Reading the interface of a HypA minibinder

The starting design is a 64-residue minibinder that lays its first and third helices against hydrogenase maturation factor HypA from Chloroflexota.

Target sequence: MISNPRMRELAAIQSILTKALLQARESNAKRIKSLRVALGEISELDRDSIQKHWDELSRGTPAERAQLHFRLIHAEVQCMACFKKYHPLDGKIHCPHCGSYGAKVLSGEEFYLEAIELDDE

Starting design: QNVRFDSLTDAEIIRLFYILIEARAEKRGISEEEVIEEFEEVYNSMSPEDQEEFLEAFREFVAQ

This is the structural model for those sequences.
Amino acid sequence: MISNPRMRELAAIQSILTKALLQARESNAKRIKSLRVALGEISELDRDSIQKHWDELSRGTPAERAQLHFRLIHAEVQCMACFKKYHPLDGKIHCPHCGSYGAKVLSGEEFYLEAIELDDE
Amino acid sequence: QNVRFDSLTDAEIIRLFYILIEARAEKRGISEEEVIEEFEEVYNSMSPEDQEEFLEAFREFVAQ
């Protein structure tokens, strides 16, 4: 079942915030200067909405005012009927080679914290 | 308290939220209980469907 996009975006942001705070705590850092987030092209997460909610949810934490940088991950799927790989145009999963609608996502649905930059001073 | 992100139980999800609660309490100079109450008020205002979707999605994203 397709989740409510607002709940998924809230959960996504909370997940990277929690991971960043854990890493900062383990490094005894008092502030996080920036975060790099891997974001899949077809993740169904809106980049502008993530940035907006990040500003709200990071407030009152060591990650407040930290810069949020995205690295976009190219989408690729594999047809499960003919096994050819293709880039889904406009999120469409109709195989351009055989017409099948069954595809396995190989990349493009990612959302994870890739790195943080700590402010040691 | 090392946390493995590849498979998480409900209890482990709650522990990850505790990290956030602790950070907010320290930064804002308020008690953890007060932060927990604020979170619970927001969470309990959600429909049961939204609560389930939030937790399921959080588990999914934390595992990445």

On binder helix 1, Ile19, Leu20 and Ala23 meet target Leu17, Leu21 and Leu22, while Arg24, Lys27 and Arg28 reach the target loop around Gly60. On helix 3, Phe54, Phe58 and Phe61 follow the target helix running from Arg8 to Ser15.

Nothing here is measured in a laboratory: structures and outcomes alike are computed. Each trial changes the binder and is compared with the parent sequence, the best design so far, which is replaced only when a variant improves on it.

1. Q: Would Arg24→His + Lys27→Phe + Phe61→Ala bind less well than the parent sequence? A: Yes, it is predicted to bind far less well. In the parent, Arg24 hydrogen-bonds to the backbone of target Leu57, Lys27 rests on target Gly60 and Thr61, and Phe61 nestles among target Arg8, Ala11, Ala12, Leu45 and Phe111. The variant cannot be placed reliably, and no single change can be blamed.

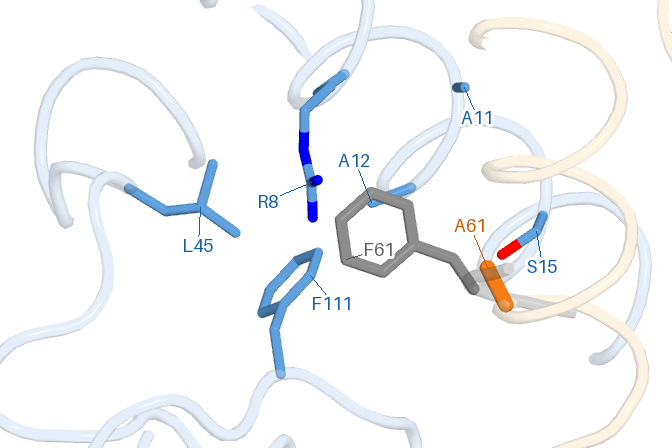
Phe61→Ala, with the old side chain gray, the new one orange and target residues, including Ala11, Leu45 and Phe111, blue. Each close-up shows one of several predicted models, with close polar atoms joined by dashes; some don't hold up in repeat predictions, and the text doesn't count them.

2. Q: Would you call Phe61→Gly a stronger or weaker binder? A: Much weaker, by prediction. Glycine removes the ring that joins the target helix to target Leu45 and Phe111, and no dependable arrangement remains. This change acts alone, suggesting that Phe61 is an anchor, although glycine may also destabilize the binder helix.

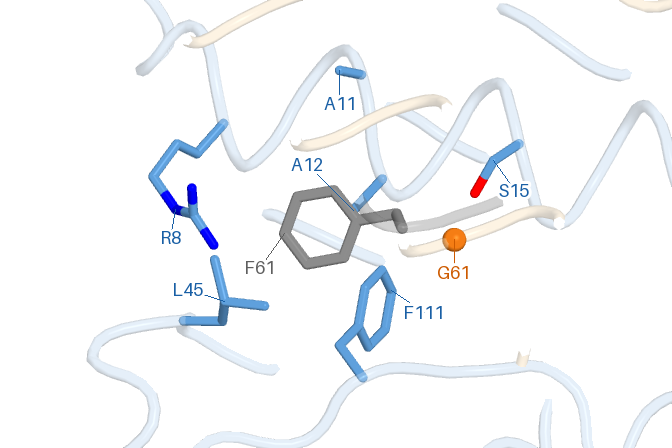
Phe61→Gly beside target Arg8, Ala12, Leu45 and Phe111.

3. Q: Does Met46→Phe leave binding better or worse? A: Better, as modelled. The methionine in this binder loop touches only target Met7, whereas phenylalanine also reaches target Leu10. A broad, rigid ring probably covers this hydrophobic patch more fully. The change is carried forward.

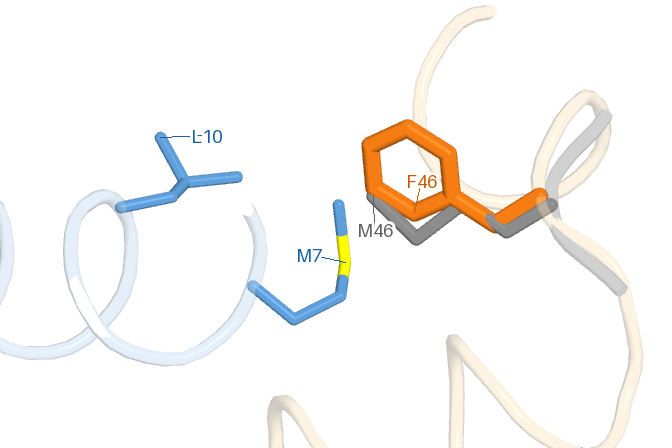
Met46→Phe next to target Met7 and Leu10.

4. Q: Does Glu53→Tyr + Phe61→Gln + Gln64→Met tighten or loosen the modelled complex? A: It loosens it greatly. In the parent, Glu53 and Gln64 hydrogen-bond to the target backbone at Asn4 and Phe111, respectively. The variant's placement is uncertain. Polar glutamine in Phe61's largely nonpolar pocket is a plausible cause, though the other changes may contribute.

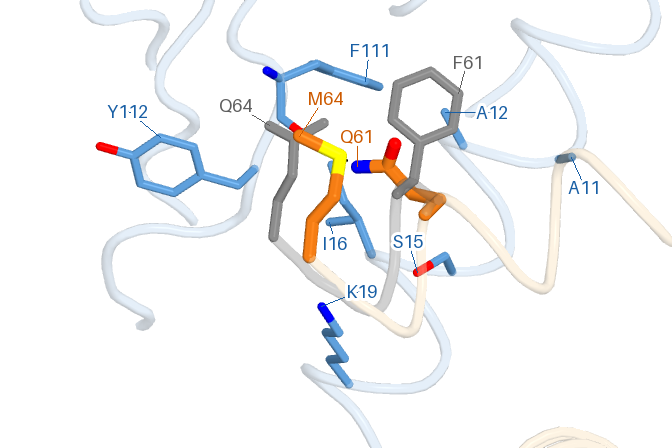
Phe61→Gln + Gln64→Met near target Ala12, Lys19 and Phe111.

5. Q: Does Arg28→Met + Phe46→Tyr + Phe54→Thr improve the fit at the interface? A: No, predicted binding worsens sharply. Beforehand, Arg28 touches target Gly60, Phe46 covers target Met7 and Leu10, and Phe54 lies on target Leu10, Ala11 and Gln14. The new contacts cannot be trusted. Small, polar threonine may leave that patch uncovered, but its effect is not isolated.

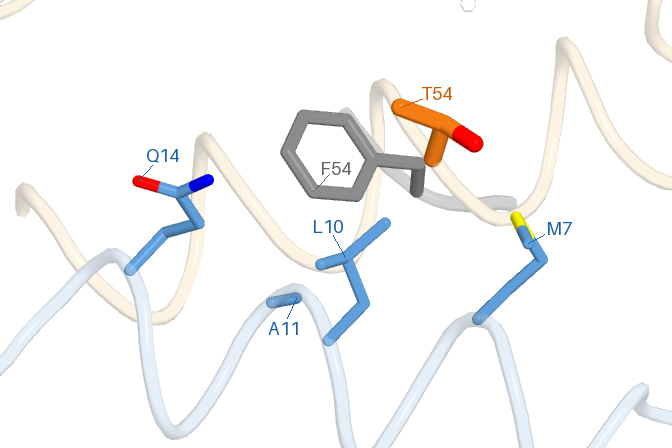
Phe54→Thr overlaid on the parent's pose, with target Met7, Leu10, Ala11 and Gln14.

6. Q: What is the binding consequence of Phe5→Tyr + Ile19→Tyr + Phe61→Tyr? A: Greatly reduced binding is predicted. Position 5 gains contacts with target Lys19 and Leu113 and a hydrogen bond to target Gln23. However, position 19 trades target Leu21 and Leu22 for Pro62, and position 61 loses target Arg8. The added contacts apparently cannot make up for the disturbed packing.

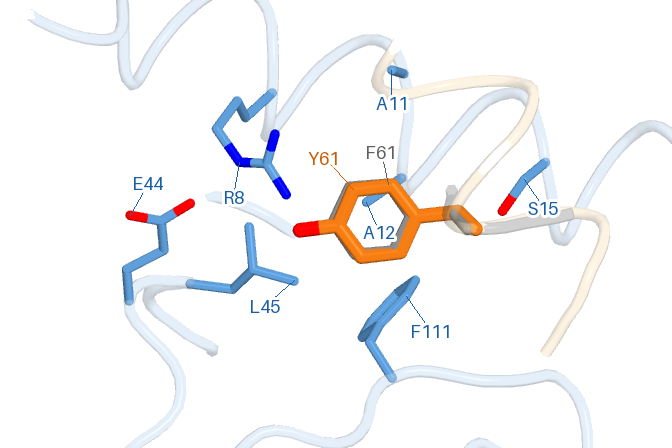
Phe61→Tyr among target Arg8, Glu44, Leu45 and Phe111.

7. Q: Would Leu20→Ser + Lys27→Phe bind less well than the parent sequence? A: No, it is expected to bind better. Position 20 exchanges contact with target Leu17 and Leu21 for a hydrogen bond to target Gln14, which binder Phe17 now touches too. Phe27 keeps target Gly60 and Thr61 and adds Arg31 and Pro62, both suitable partners for an aromatic face. Either change could be responsible, and both are kept.

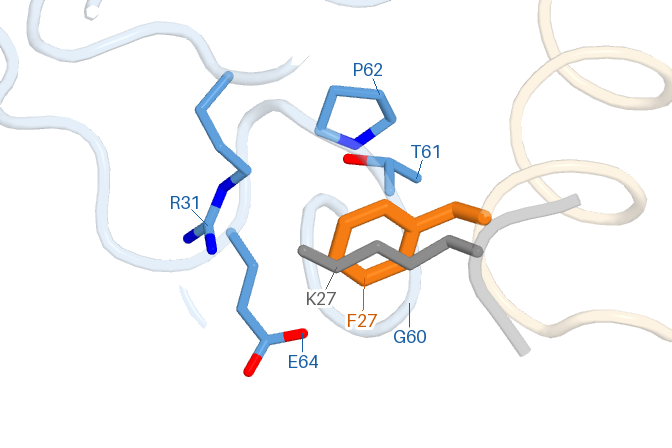
Lys27→Phe beside target Arg31, Gly60, Thr61 and Pro62.

8. Q: Would Phe27→Glu + Arg28→Gln + Val62→Phe make a stronger or weaker binder? A: Neither; predicted binding is comparable. Glu27 retains the loop contacts and forms a salt bridge with target Arg31, Gln28 still touches target Gly60, and Phe62 adds packing against target Thr18 and Lys19. The changes may be neutral or may offset one another. None is kept.

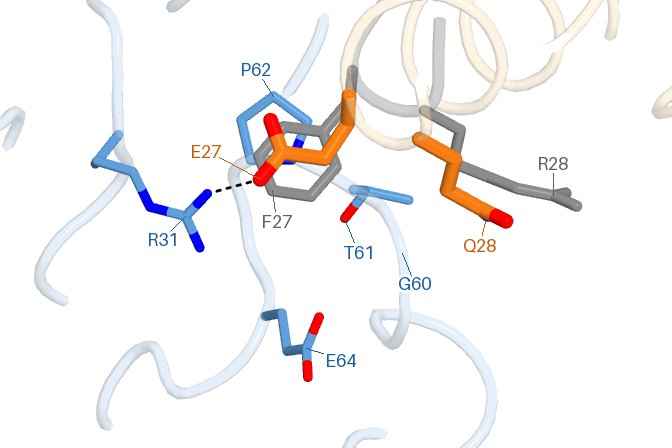
Phe27→Glu + Arg28→Gln near target Arg31, Gly60 and Pro62.

9. Q: Does Phe17→Tyr + Phe58→His + Gln64→Asn leave binding better or worse? A: Far worse, by prediction. In the parent, both rings touch target Gln14, Phe58 also meets target Ser15, and Gln64 bonds to the backbone of target Phe111. No credible complex emerges afterward. More polar rings or asparagine's shorter reach could be responsible.

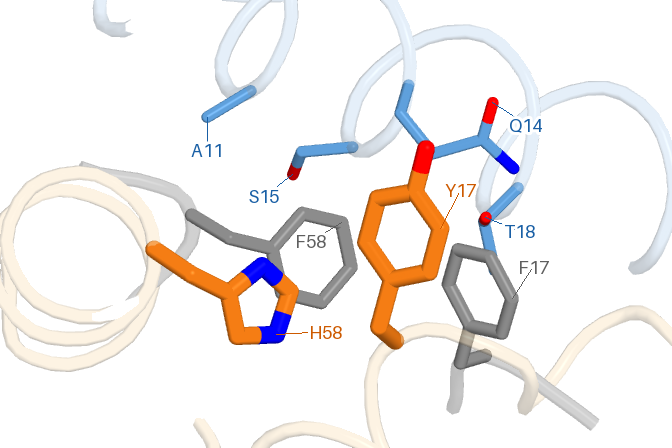
Phe58→His + Phe17→Tyr around target Gln14, Ser15 and Thr18.

10. Q: Does Phe39→Trp tighten or loosen the modelled complex? A: Neither; it is about unchanged. This position on binder helix 2 makes no lasting target contact with either ring, so the extra bulk probably has nothing to engage. The parent sequence stands.

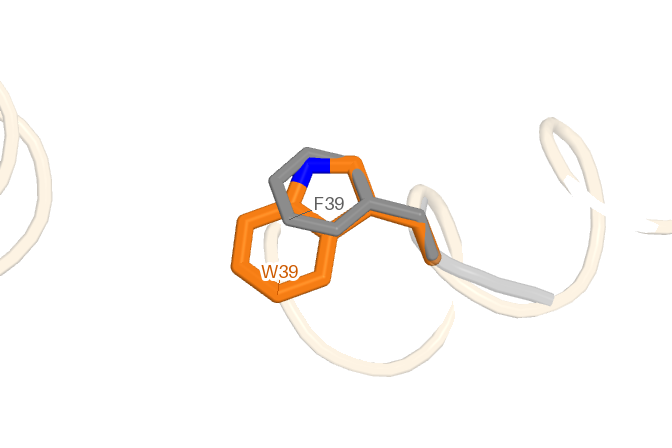
Phe39→Trp, with no target residue close enough to draw.

11. Q: Does Phe61→Ser improve complementarity with the target? A: No, computed binding worsens greatly. Serine touches only target Ala12, giving up Arg8, Ala11, Leu45 and Phe111. Contacts gained elsewhere, binder Ile19 with target Thr18 and binder Glu53 with target Arg8, do not compensate. As with glycine, the pocket seems to miss a large hydrophobic group.

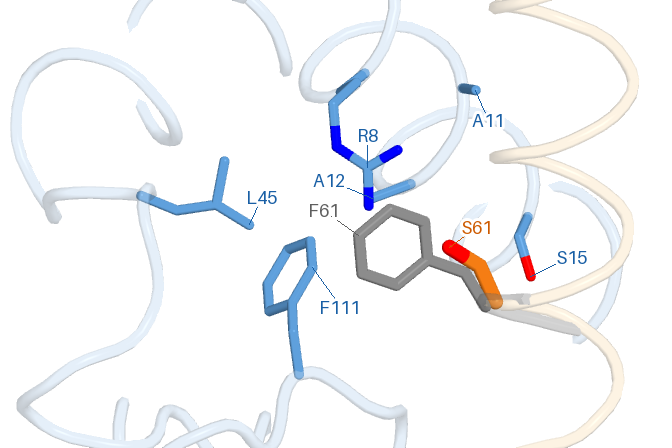
Phe61→Ser with target Arg8, Ala12, Leu45 and Phe111.

12. Q: How would you summarize the effect of Glu12→Asp + Val62→Trp? A: Enhanced binding is predicted. Tryptophan keeps valine's contact with target Ser15 and backbone hydrogen bond to target Lys19, and spreads over target Thr18 and Lys19. Binder Ile19 and Ser20 also engage that threonine. Binder position 12 has no steady contact before or after, so tryptophan is the likelier contributor, though it is not tested alone. Both changes go forward.

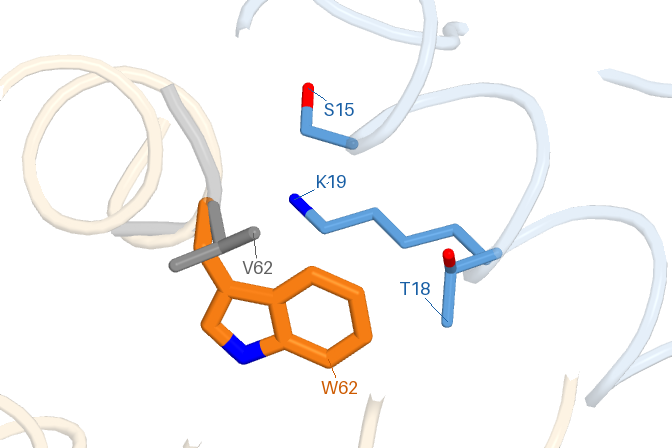
Val62→Trp beside target Ser15, Thr18 and Lys19.

13. Q: Would Ala11→Glu + Leu16→Ile + Val35→Ala bind less well than the parent sequence? A: No, it is predicted to bind better. Binder positions 11 and 35 form no lasting contacts, position 16 only grazes target Thr18 either way, and Ser20 loses its hydrogen bond to that threonine. The contacts do not explain the gain. All three changes are kept.

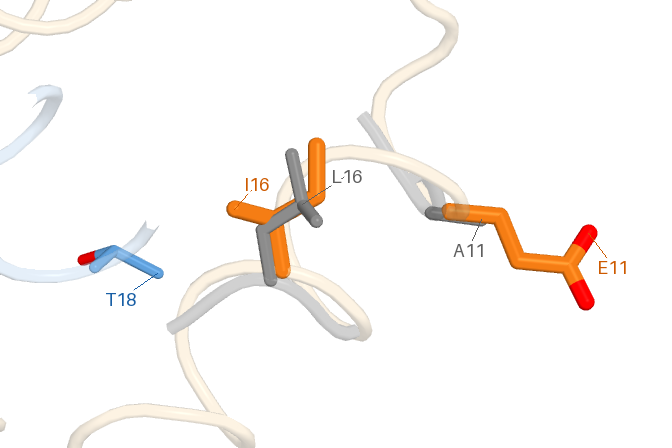
Leu16→Ile + Ala11→Glu, shown with target Thr18.

14. Q: Would you call Ile19→Asn + Arg28→Ala a stronger or weaker binder? A: Much weaker, as modelled. Ile19 sits against target Thr18, Leu21 and Leu22, whereas asparagine merely brushes target Leu22 and Arg25. Ala28 nearly loses arginine's contact with target Gly60, and Ser20's bond to target Gln14 disappears. A polar amide probably suits the leucine patch poorly, but either change may be loosening helix 1's hold.

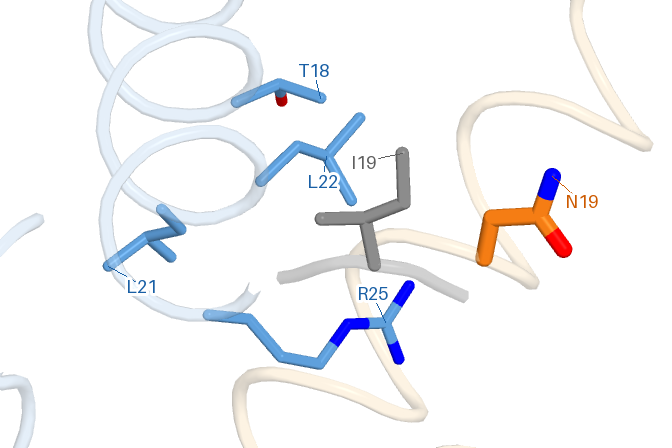
Ile19→Asn facing target Thr18, Leu21, Leu22 and Arg25.

15. Q: Does Phe58→Arg leave binding better or worse? A: The prediction is far worse. Phe58 lies across target Gln14 and Ser15, and with arginine the binder finds no convincing position. Although those neighbours are polar, they seem to suit a flat, nonpolar ring better than a flexible, charged chain.

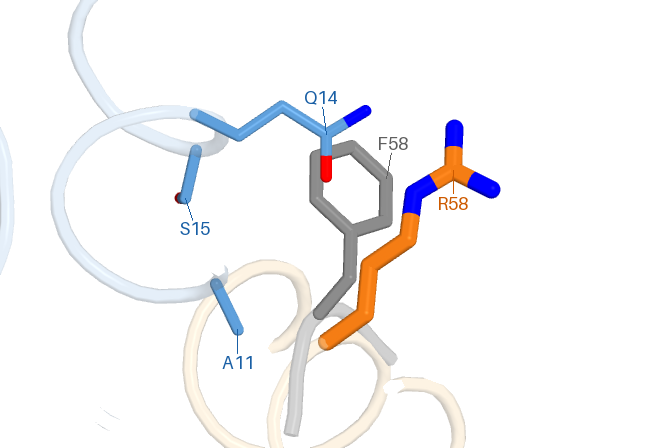
Phe58→Arg near target Ala11, Gln14 and Ser15.

16. Q: Does Ser20→Leu + Phe54→Ile tighten or loosen the modelled complex? A: It loosens it greatly. Leu20 touches target Leu17 but cannot make serine's hydrogen bond to target Gln14. Ile54 keeps target Met7 while losing Leu10, Ala11 and Gln14. Since earlier parents tolerate Leu20, the missing ring is the likelier cause, though this remains an inference.

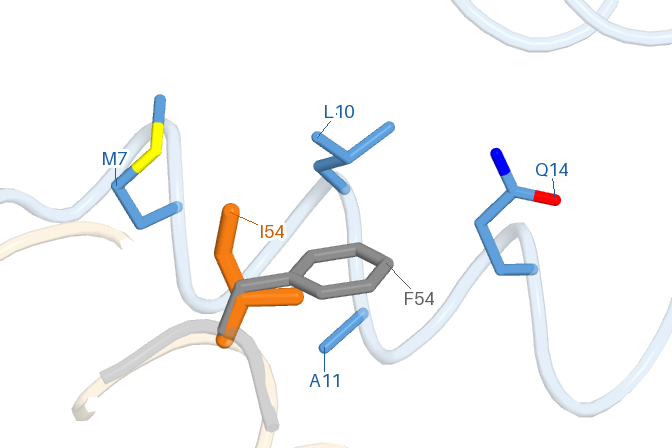
Phe54→Ile beside target Met7, Leu10, Ala11 and Gln14.

The best design comes from trial 13 and is predicted to bind far better than the start, with a confidently modelled interface. It carries Ala11→Glu + Glu12→Asp + Leu16→Ile + Leu20→Ser + Lys27→Phe + Val35→Ala + Met46→Phe + Val62→Trp.

Final design: QNVRFDSLTDEDIIRIFYISIEARAEFRGISEEEAIEEFEEVYNSFSPEDQEEFLEAFREFWAQ

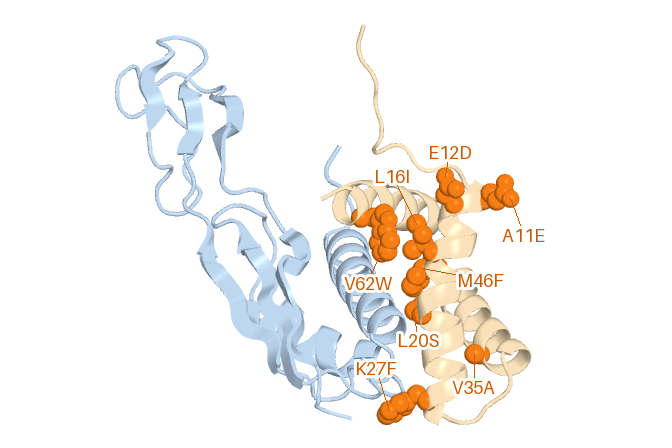
The final complex, with the target pale blue, the binder pale orange and side chains that differ from the start as orange spheres.

Against HypA, the predictions favor an aromatic stripe along binder helix 3: Phe61 in the pocket by target Leu45 and Phe111, Phe58 over target Gln14 and Ser15, and probably Phe54 over target Leu10 and Ala11. Phe46 extends the stripe toward target Met7, and Trp62 appears to extend it toward target Thr18 and Lys19.

On helix 1, where the evidence comes from combined changes, they favor hydrophobic Ile19 against the target leucines, together with hydrogen-bonding Ser20 and Phe27 on the target loop, although glutamate at 27 may also serve. They argue against small, polar or charged replacements at binder positions 54, 58 and 61, and probably against a polar side chain at 19.